Substitutions in a minibinder against an AraC-like DNA-binding protein

The starting design was a 75-residue, three-helix minibinder that lay against a largely helical surface of an AraC-like DNA-binding protein from Luteibacter rhizovicinus. All structures and binding effects described here were computed, not measured.

Target sequence: MPAIDPRYRRIKSYIEKNLDDSELDAASIQAVFGLSRATLYRLFDEVGGITRYIRDSRLTAAYNHLQQHPSCNLTWLLYELGFASERQFQRSFRARFGVSPAQWRERCRHREDGYECVLDFA

Starting binder: PSAEDQKQLIAEIQDVTNQLDELNRRGLQDSAEHARLADELRAKLREYRQAFPGGEELRTQLIEAHQLQREARQQ

A model of the two together, with the target as the first chain:
Amino acid sequence: MPAIDPRYRRIKSYIEKNLDDSELDAASIQAVFGLSRATLYRLFDEVGGITRYIRDSRLTAAYNHLQQHPSCNLTWLLYELGFASERQFQRSFRARFGVSPAQWRERCRHREDGYECVLDFA
Amino acid sequence: PSAEDQKQLIAEIQDVTNQLDELNRRGLQDSAEHARLADELRAKLREYRQAFPGGEELRTQLIEAHQLQREARQQ
Repeated sequence: MPAIDPRYRRIKSYIEKNLDDSELDAASIQAVFGLSRATLYRLFDEVGGITRYIRDSRLTAAYNHLQQHPSCNLTWLLYELGFASERQFQRSFRARFGVSPAQWRERCRHREDGYECVLDFA
Repeated sequence: PSAEDQKQLIAEIQDVTNQLDELNRRGLQDSAEHARLADELRAKLREYRQAFPGGEELRTQLIEAHQLQREARQQ
């Protein structure tokens, strides 16, 4: 199982520590850990592959950043986190969280007045 | 890289970001100009990260600029 492979846990930790590096991708991870492409993709197969895992991690980082800093410029944020385009960011964020980045930001601005900023699952 | 170089690169990043925001407001996300500016922003962000590791000053200045704009509107 990939979840018990020590390389999986080390790569996960590395991704989490380097999410704000727009150069973070499968190739850079292969270089750091000395892994073939096939091995890296196999390690992350259960989560939909390394590329999906990185994207989902970036989406979570964007979500948390907007929660902490609801005044943040979205265009800077998406490119700083390595998204390929505004369309990809908007589509992926909505698909994962059920709201647009701007809607989430606006909800978090209201929380500054009322102290609760969480997604309600529908 | 110097403090003046950092200030200049931050200003350039802010400018490109603002131009992209304007194109986005006009619905021009698929334009050639948008593609050029997006490539420029990525290149400048990469340059900044290489010259000024951590990126904390850039994030701080962008947040402060937005907060000052919000405060000015409330007056």

On the binder's first helix, Thr17 rested against the target's Thr75 and Trp76, Leu20 against Thr75, and Asp21 hydrogen-bonded to Asn73 and Thr75. On the second helix, Ala38, Leu41, Arg42 and Leu45 gathered around the target's Tyr79, while Arg59 and Leu62 of the third met its Trp76. Polar contacts bordered this patch, including binder Asn24 and His34 to target Glu86, and binder Asp30 to target Arg87. All substitutions below were in the binder, and each mutant was compared with the template, the best design up to that point.

Q69A was favored by the calculation and became the template. Neither the glutamine nor the alanine at this third-helix position kept a steady contact with the target. Alanine suits helices well, so it may have steadied the binder itself, but the contacts offered no explanation.

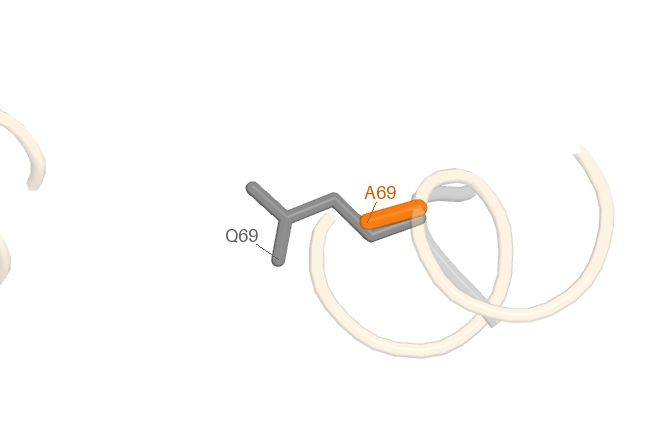
Q69A, with no target residue near enough to draw; close-ups show the old side chain in gray, the new one in orange and target residues in blue. Each close-up shows one of several predicted models, with close polar atoms joined by dashes; the text counts only contacts that most of the models share.

I13V+Q29H+L45I was predicted to destabilize the complex severely. On the first helix, Val13 only grazed the target's Trp76, as the isoleucine had. His29, in a loop, brushed target Glu86, and Ile45 still lay against target Tyr79. Little seemed lost, and binder His66 even gained a contact with target Asn73. Isoleucine branches closer to the backbone than leucine and may have fitted Tyr79 less well, though no single substitution could be blamed.

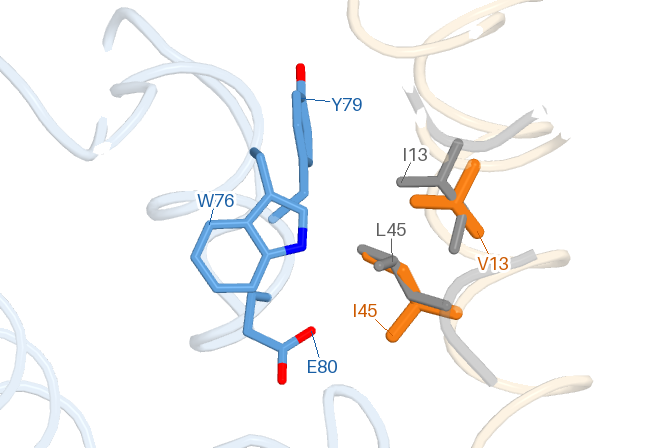
L45I and I13V, with target Trp76, Tyr79 and Glu80.

R49L was far inferior by the score. This second-helix arginine had only skimmed the target's Asp20 in the template, and the leucine made equally faint contact with Glu80. The binder shifted, however: its Ile10 and Ile13 found target Phe121, while its Thr17 left Trp76, its Asp21 lost Asn73 and its His34 lost Glu86. A positive charge facing these acidic target residues may have helped orient the binder even without a steady salt bridge.

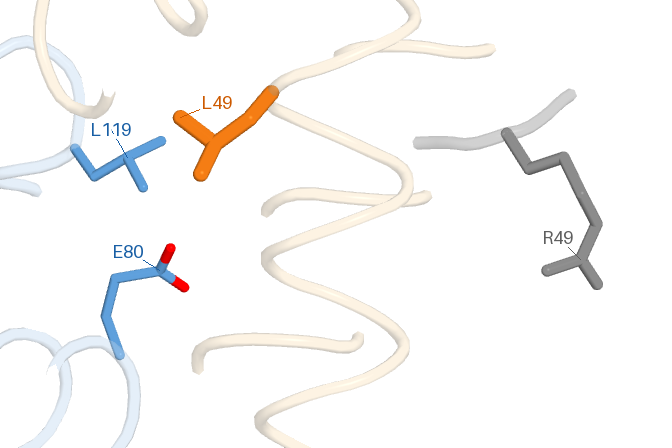
R49L, with the old binder laid onto the new pose and target Glu80 and Leu119 drawn.

L62M left the score essentially unchanged, so it was not kept. The pose moved, but methionine leaned on the target's Trp76 from the third helix just as leucine had. Both are hydrophobic and similar in size, which probably made them interchangeable here.

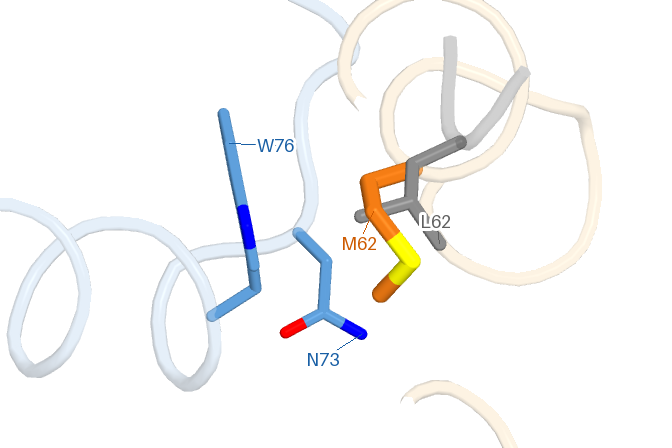
L62M, with target Asn73 and Trp76.

The calculation saw no real difference with T17L+I63R+Q67E, and the template stayed. Leu17 preserved the threonine's contacts with target Thr75 and Trp76. On the third helix, position 63 traded the target's His69 for Ser71, and position 67, previously free, now hydrogen-bonded to Ser71 and formed a salt bridge with target Arg109. The binder also shifted, and the new polar contacts came with no net predicted gain.

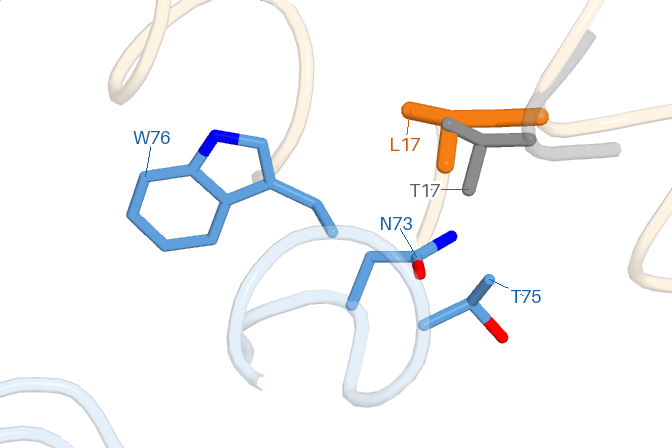
T17L, with target Asn73, Thr75 and Trp76.

D21E was expected to hurt badly. The glutamate still hydrogen-bonded to the target's Asn73 and Thr75, and added some packing against Thr75, so the contacts alone did not account for the drop. Its extra methylene may have made the same bonds harder to form without strain.

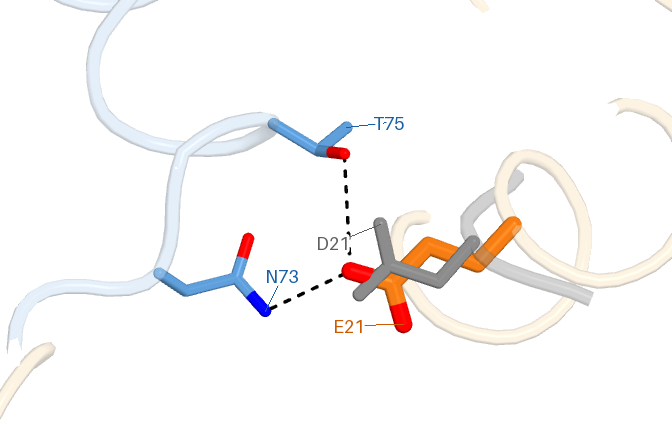
D21E, with target Asn73 and Thr75.

L45E was strongly disfavored by the calculation. The leucine had rested on the target's Tyr79, whereas the mutant could not be placed on the target with confidence. The likely trouble was a carboxylate pushed into a hydrophobic contact, where it would lose water and sit near the target's own Glu80.

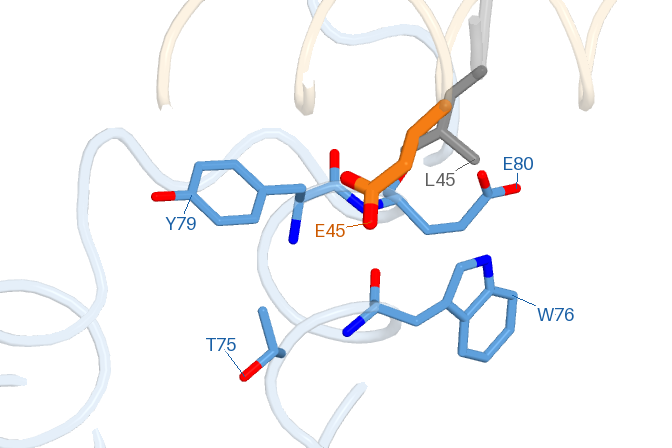
L45E laid onto the earlier design's pose, with target Thr75, Trp76, Tyr79 and Glu80.

With D21Q, the complex was predicted to be greatly destabilized. The aspartate's hydrogen bonds to target Asn73 and Thr75 gave way to a model with no reliable binding position. Glutamine can hydrogen-bond, but it is both longer and uncharged, and either difference could have mattered.

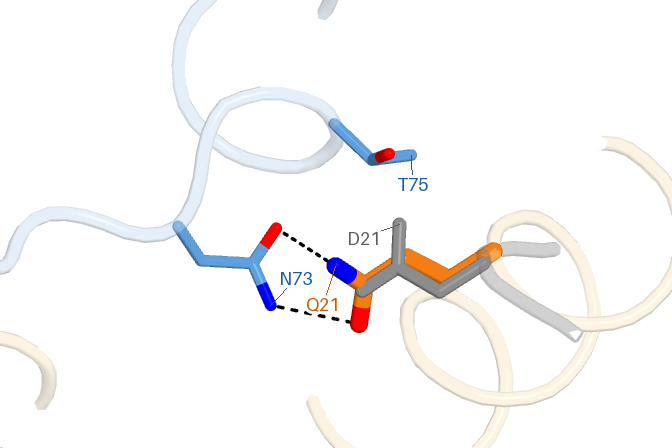
D21Q, with target Asn73 and Thr75.

D21G also proved far inferior by the score, and its placement was again uncertain. Glycine has no side chain to offer the target's Asn73 and Thr75, and it tends to loosen helices. Taken together, the three replacements suggested that this site needed a carboxylate at aspartate's short reach.

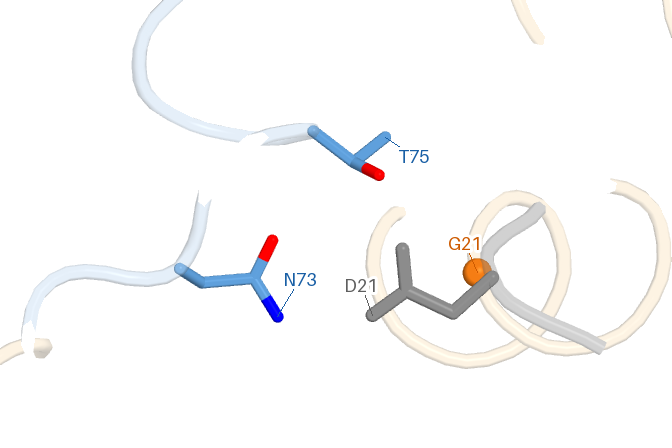
D21G, with target Asn73 and Thr75.

R46Y was expected to hurt. This second-helix arginine had paired with the target's Glu23 in the starting design but had no steady partner in the template, and tyrosine found none either. Binder Leu45 gained a contact with target Trp76. The loss of positive charge near an acidic stretch of the target might have been the cost, though the contacts did not show it.

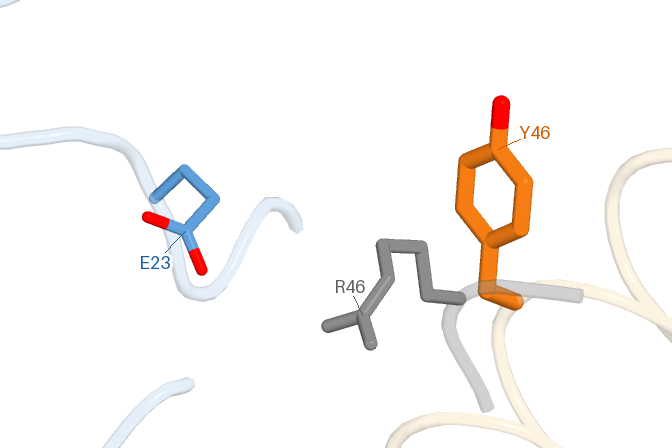
R46Y, with target Glu23.

A38I+R42M+L62I was heavily disfavored and yielded no trustworthy pose. In the template, Ala38 and Arg42 had flanked the target's Tyr79, Arg42 had hydrogen-bonded to the backbone of target Ala84, and Leu62 had touched target Trp76. Methionine could not replace that hydrogen bond, and the isoleucines may have crowded or misfitted the aromatic rings. Their separate effects remained unknown.

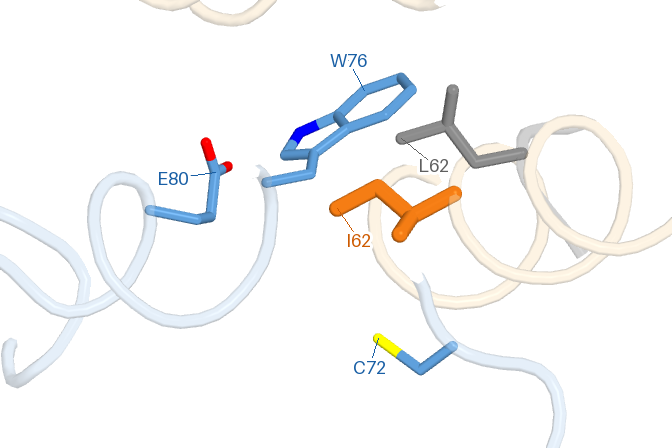
L62I, with target Cys72, Trp76 and Glu80.

L62M+E64A came out about level with the template and was set aside. Met62 again took over the leucine's contact with target Trp76, and position 64, also on the third helix, stayed off the target as either residue. Binder His66 picked up target Cys72 and Asn73, with no evident benefit to the score.

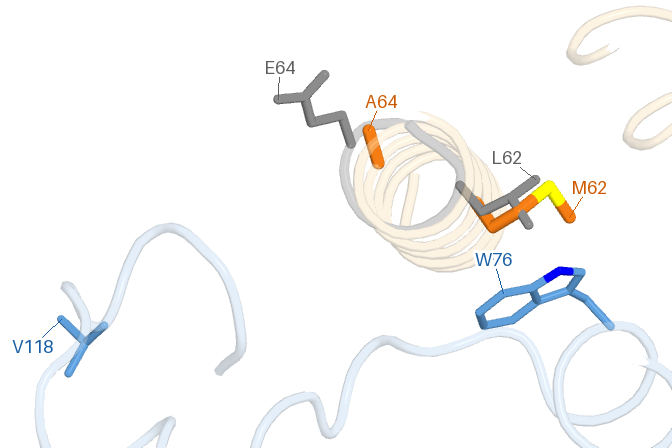
L62M and E64A, with target Trp76 and Val118.

L20D+D30Q+E56I was predicted to destabilize the complex. The binder's new Asp20 replaced leucine's packing on target Thr75 with hydrogen bonds to Asn73 and Thr75. In the loops, Gln30 gave up the salt bridge to target Arg87, and the formerly free position 56 just reached the target's Asp20. As the pose shifted, binder Asp21 lost its bond to Thr75 and binder Asn24 its bond to Glu86. The neighboring aspartates may have competed for the same partners, although the lost salt bridge was another plausible cause.

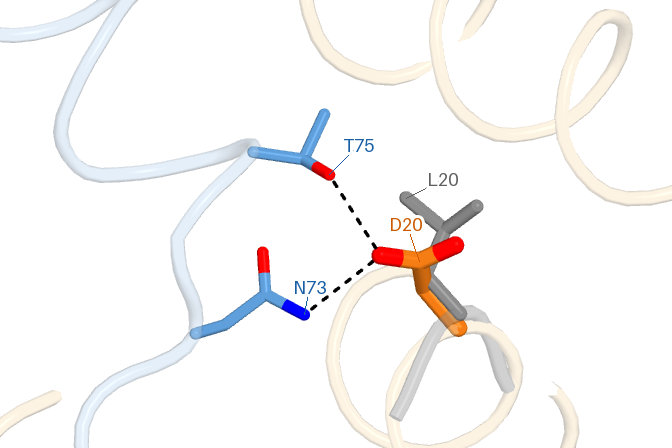
L20D, with the old binder laid onto the new pose and target Asn73 and Thr75 drawn.

R59Q+Q61R was superior by the score and became the template, with Q69A retained. The pair moved a positive charge along the third helix. Arg59 had lain against target His65 and Trp76 and paired with Glu80, whereas Gln59 hydrogen-bonded to target Gln68. Position 61, previously without a partner, now formed a salt bridge with the target's Asp20. The binder resettled so that its Ile10, Ile13 and Gln14 all met Trp76. Both the new salt bridge and the fuller cover of that ring could have contributed, and neither substitution was tested alone.

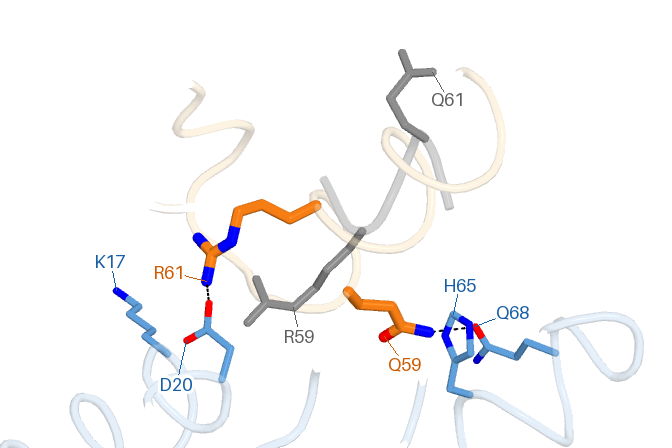
R59Q and Q61R, with the old binder laid onto the new pose and target Lys17, Asp20, His65 and Gln68 drawn.

The calculation disfavored E56N. The loop glutamate had been in marginal contact with the target's Lys17, and asparagine made no steady contact. The pose changed, with binder Ile10, Ile13 and Gln14 leaving target Trp76 and binder Gln59 and Leu62 taking their place. A weak attraction to Lys17 may have helped hold the template's arrangement.

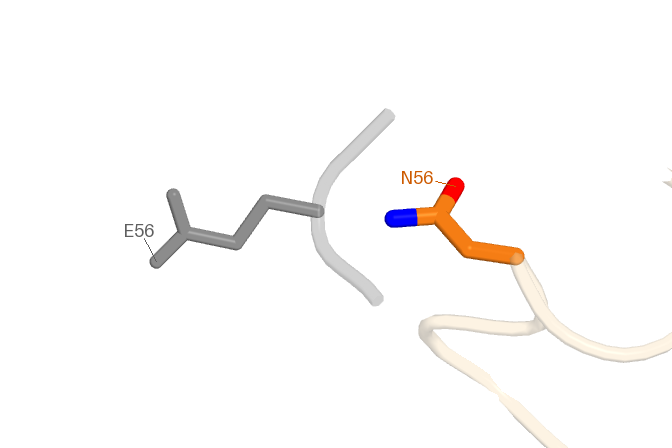
E56N, with the old binder laid onto the new pose and no target residue near enough to draw.

Q14L was expected to hurt considerably. The glutamine had rested on target Trp76, but the leucine had no lasting contact in the shifted complex. Binder Ile10, Ile13 and Thr17 also came off Trp76, while binder Leu62 returned to it and binder Arg70 approached the like-charged target Arg109. Leucine would ordinarily suit an aromatic ring, so the result seemed to reflect the change of pose more than the local chemistry.

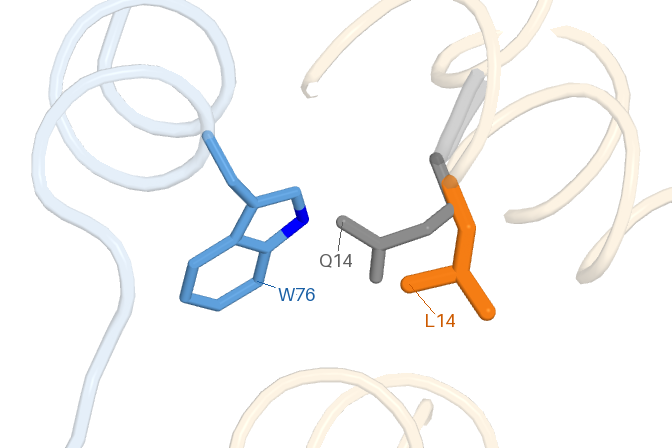
Q14L, with target Trp76.

Q14L+Q50E+L62M was predicted to stabilize the complex, and all three substitutions were kept. This time Leu14 stayed on target Trp76. Met62 retained the leucine's contacts in this template, target His65 and Glu80, and extended to Leu81. Position 50, on the second helix, remained off the target. Binder His66 gained hydrogen bonds to His65 and Glu80, while binder Leu58 left Leu81 and binder Gln59 left Gln68. Since Q14L had fared poorly alone and L62M had been neutral on an earlier template, the benefit apparently depended on context. Flexible methionine may have supported a pose that let Leu14 reach the ring, but a role for Glu50 could not be excluded.

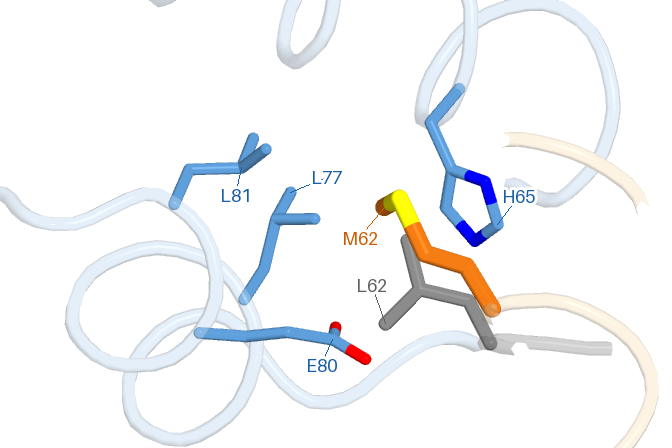
L62M, with target His65, Leu77, Glu80 and Leu81.

That mutant was the best overall. It carried Q14L+Q50E+R59Q+Q61R+L62M+Q69A, had a confidently modelled interface and was far superior to the starting design by the score.

Final binder: PSAEDQKQLIAEILDVTNQLDELNRRGLQDSAEHARLADELRAKLREYREAFPGGEELQTRMIEAHQLAREARQQ

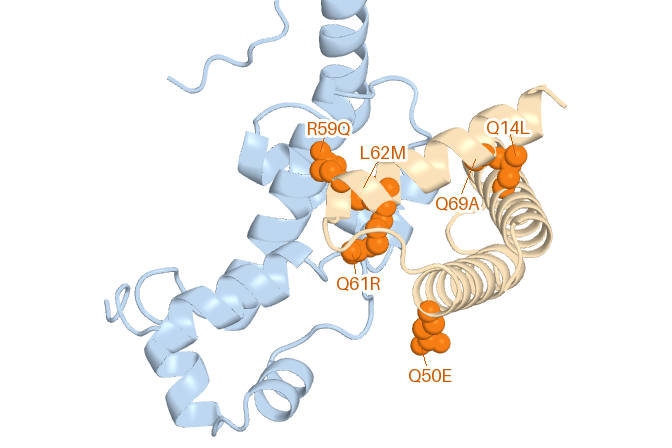
The whole final complex, with the target in pale blue, the binder in pale orange and side chains that differ from the start as orange spheres.

For this target, the predictions favored close, mostly hydrophobic cover of Trp76 and Tyr79. Binder Ile10, Ile13, Leu14 and Thr17 lined Trp76, joined by His66 and Ala69, while Ala38, Leu41, Arg42 and Leu45 enclosed Tyr79, with Arg42 also bonding to the target backbone. Leu14 was favored only alongside Glu50 and Met62, the latter reaching the target's Leu81.

Around that core, the preferred design kept a short carboxylate at binder position 21 for target Asn73 and Thr75, with leucine beside it at 20. It had arginines at 49 and 61 facing the target's Asp20, Asn24 and His34 facing Glu86, and Asp30 facing Arg87. The calculations argued against lengthening or removing binder Asp21, placing an acid at 45, or dropping the charges at 46, 49 and 56, even where these made little direct contact. Mutants that put isoleucine in the positions around Tyr79 also fared poorly, although each carried other substitutions as well.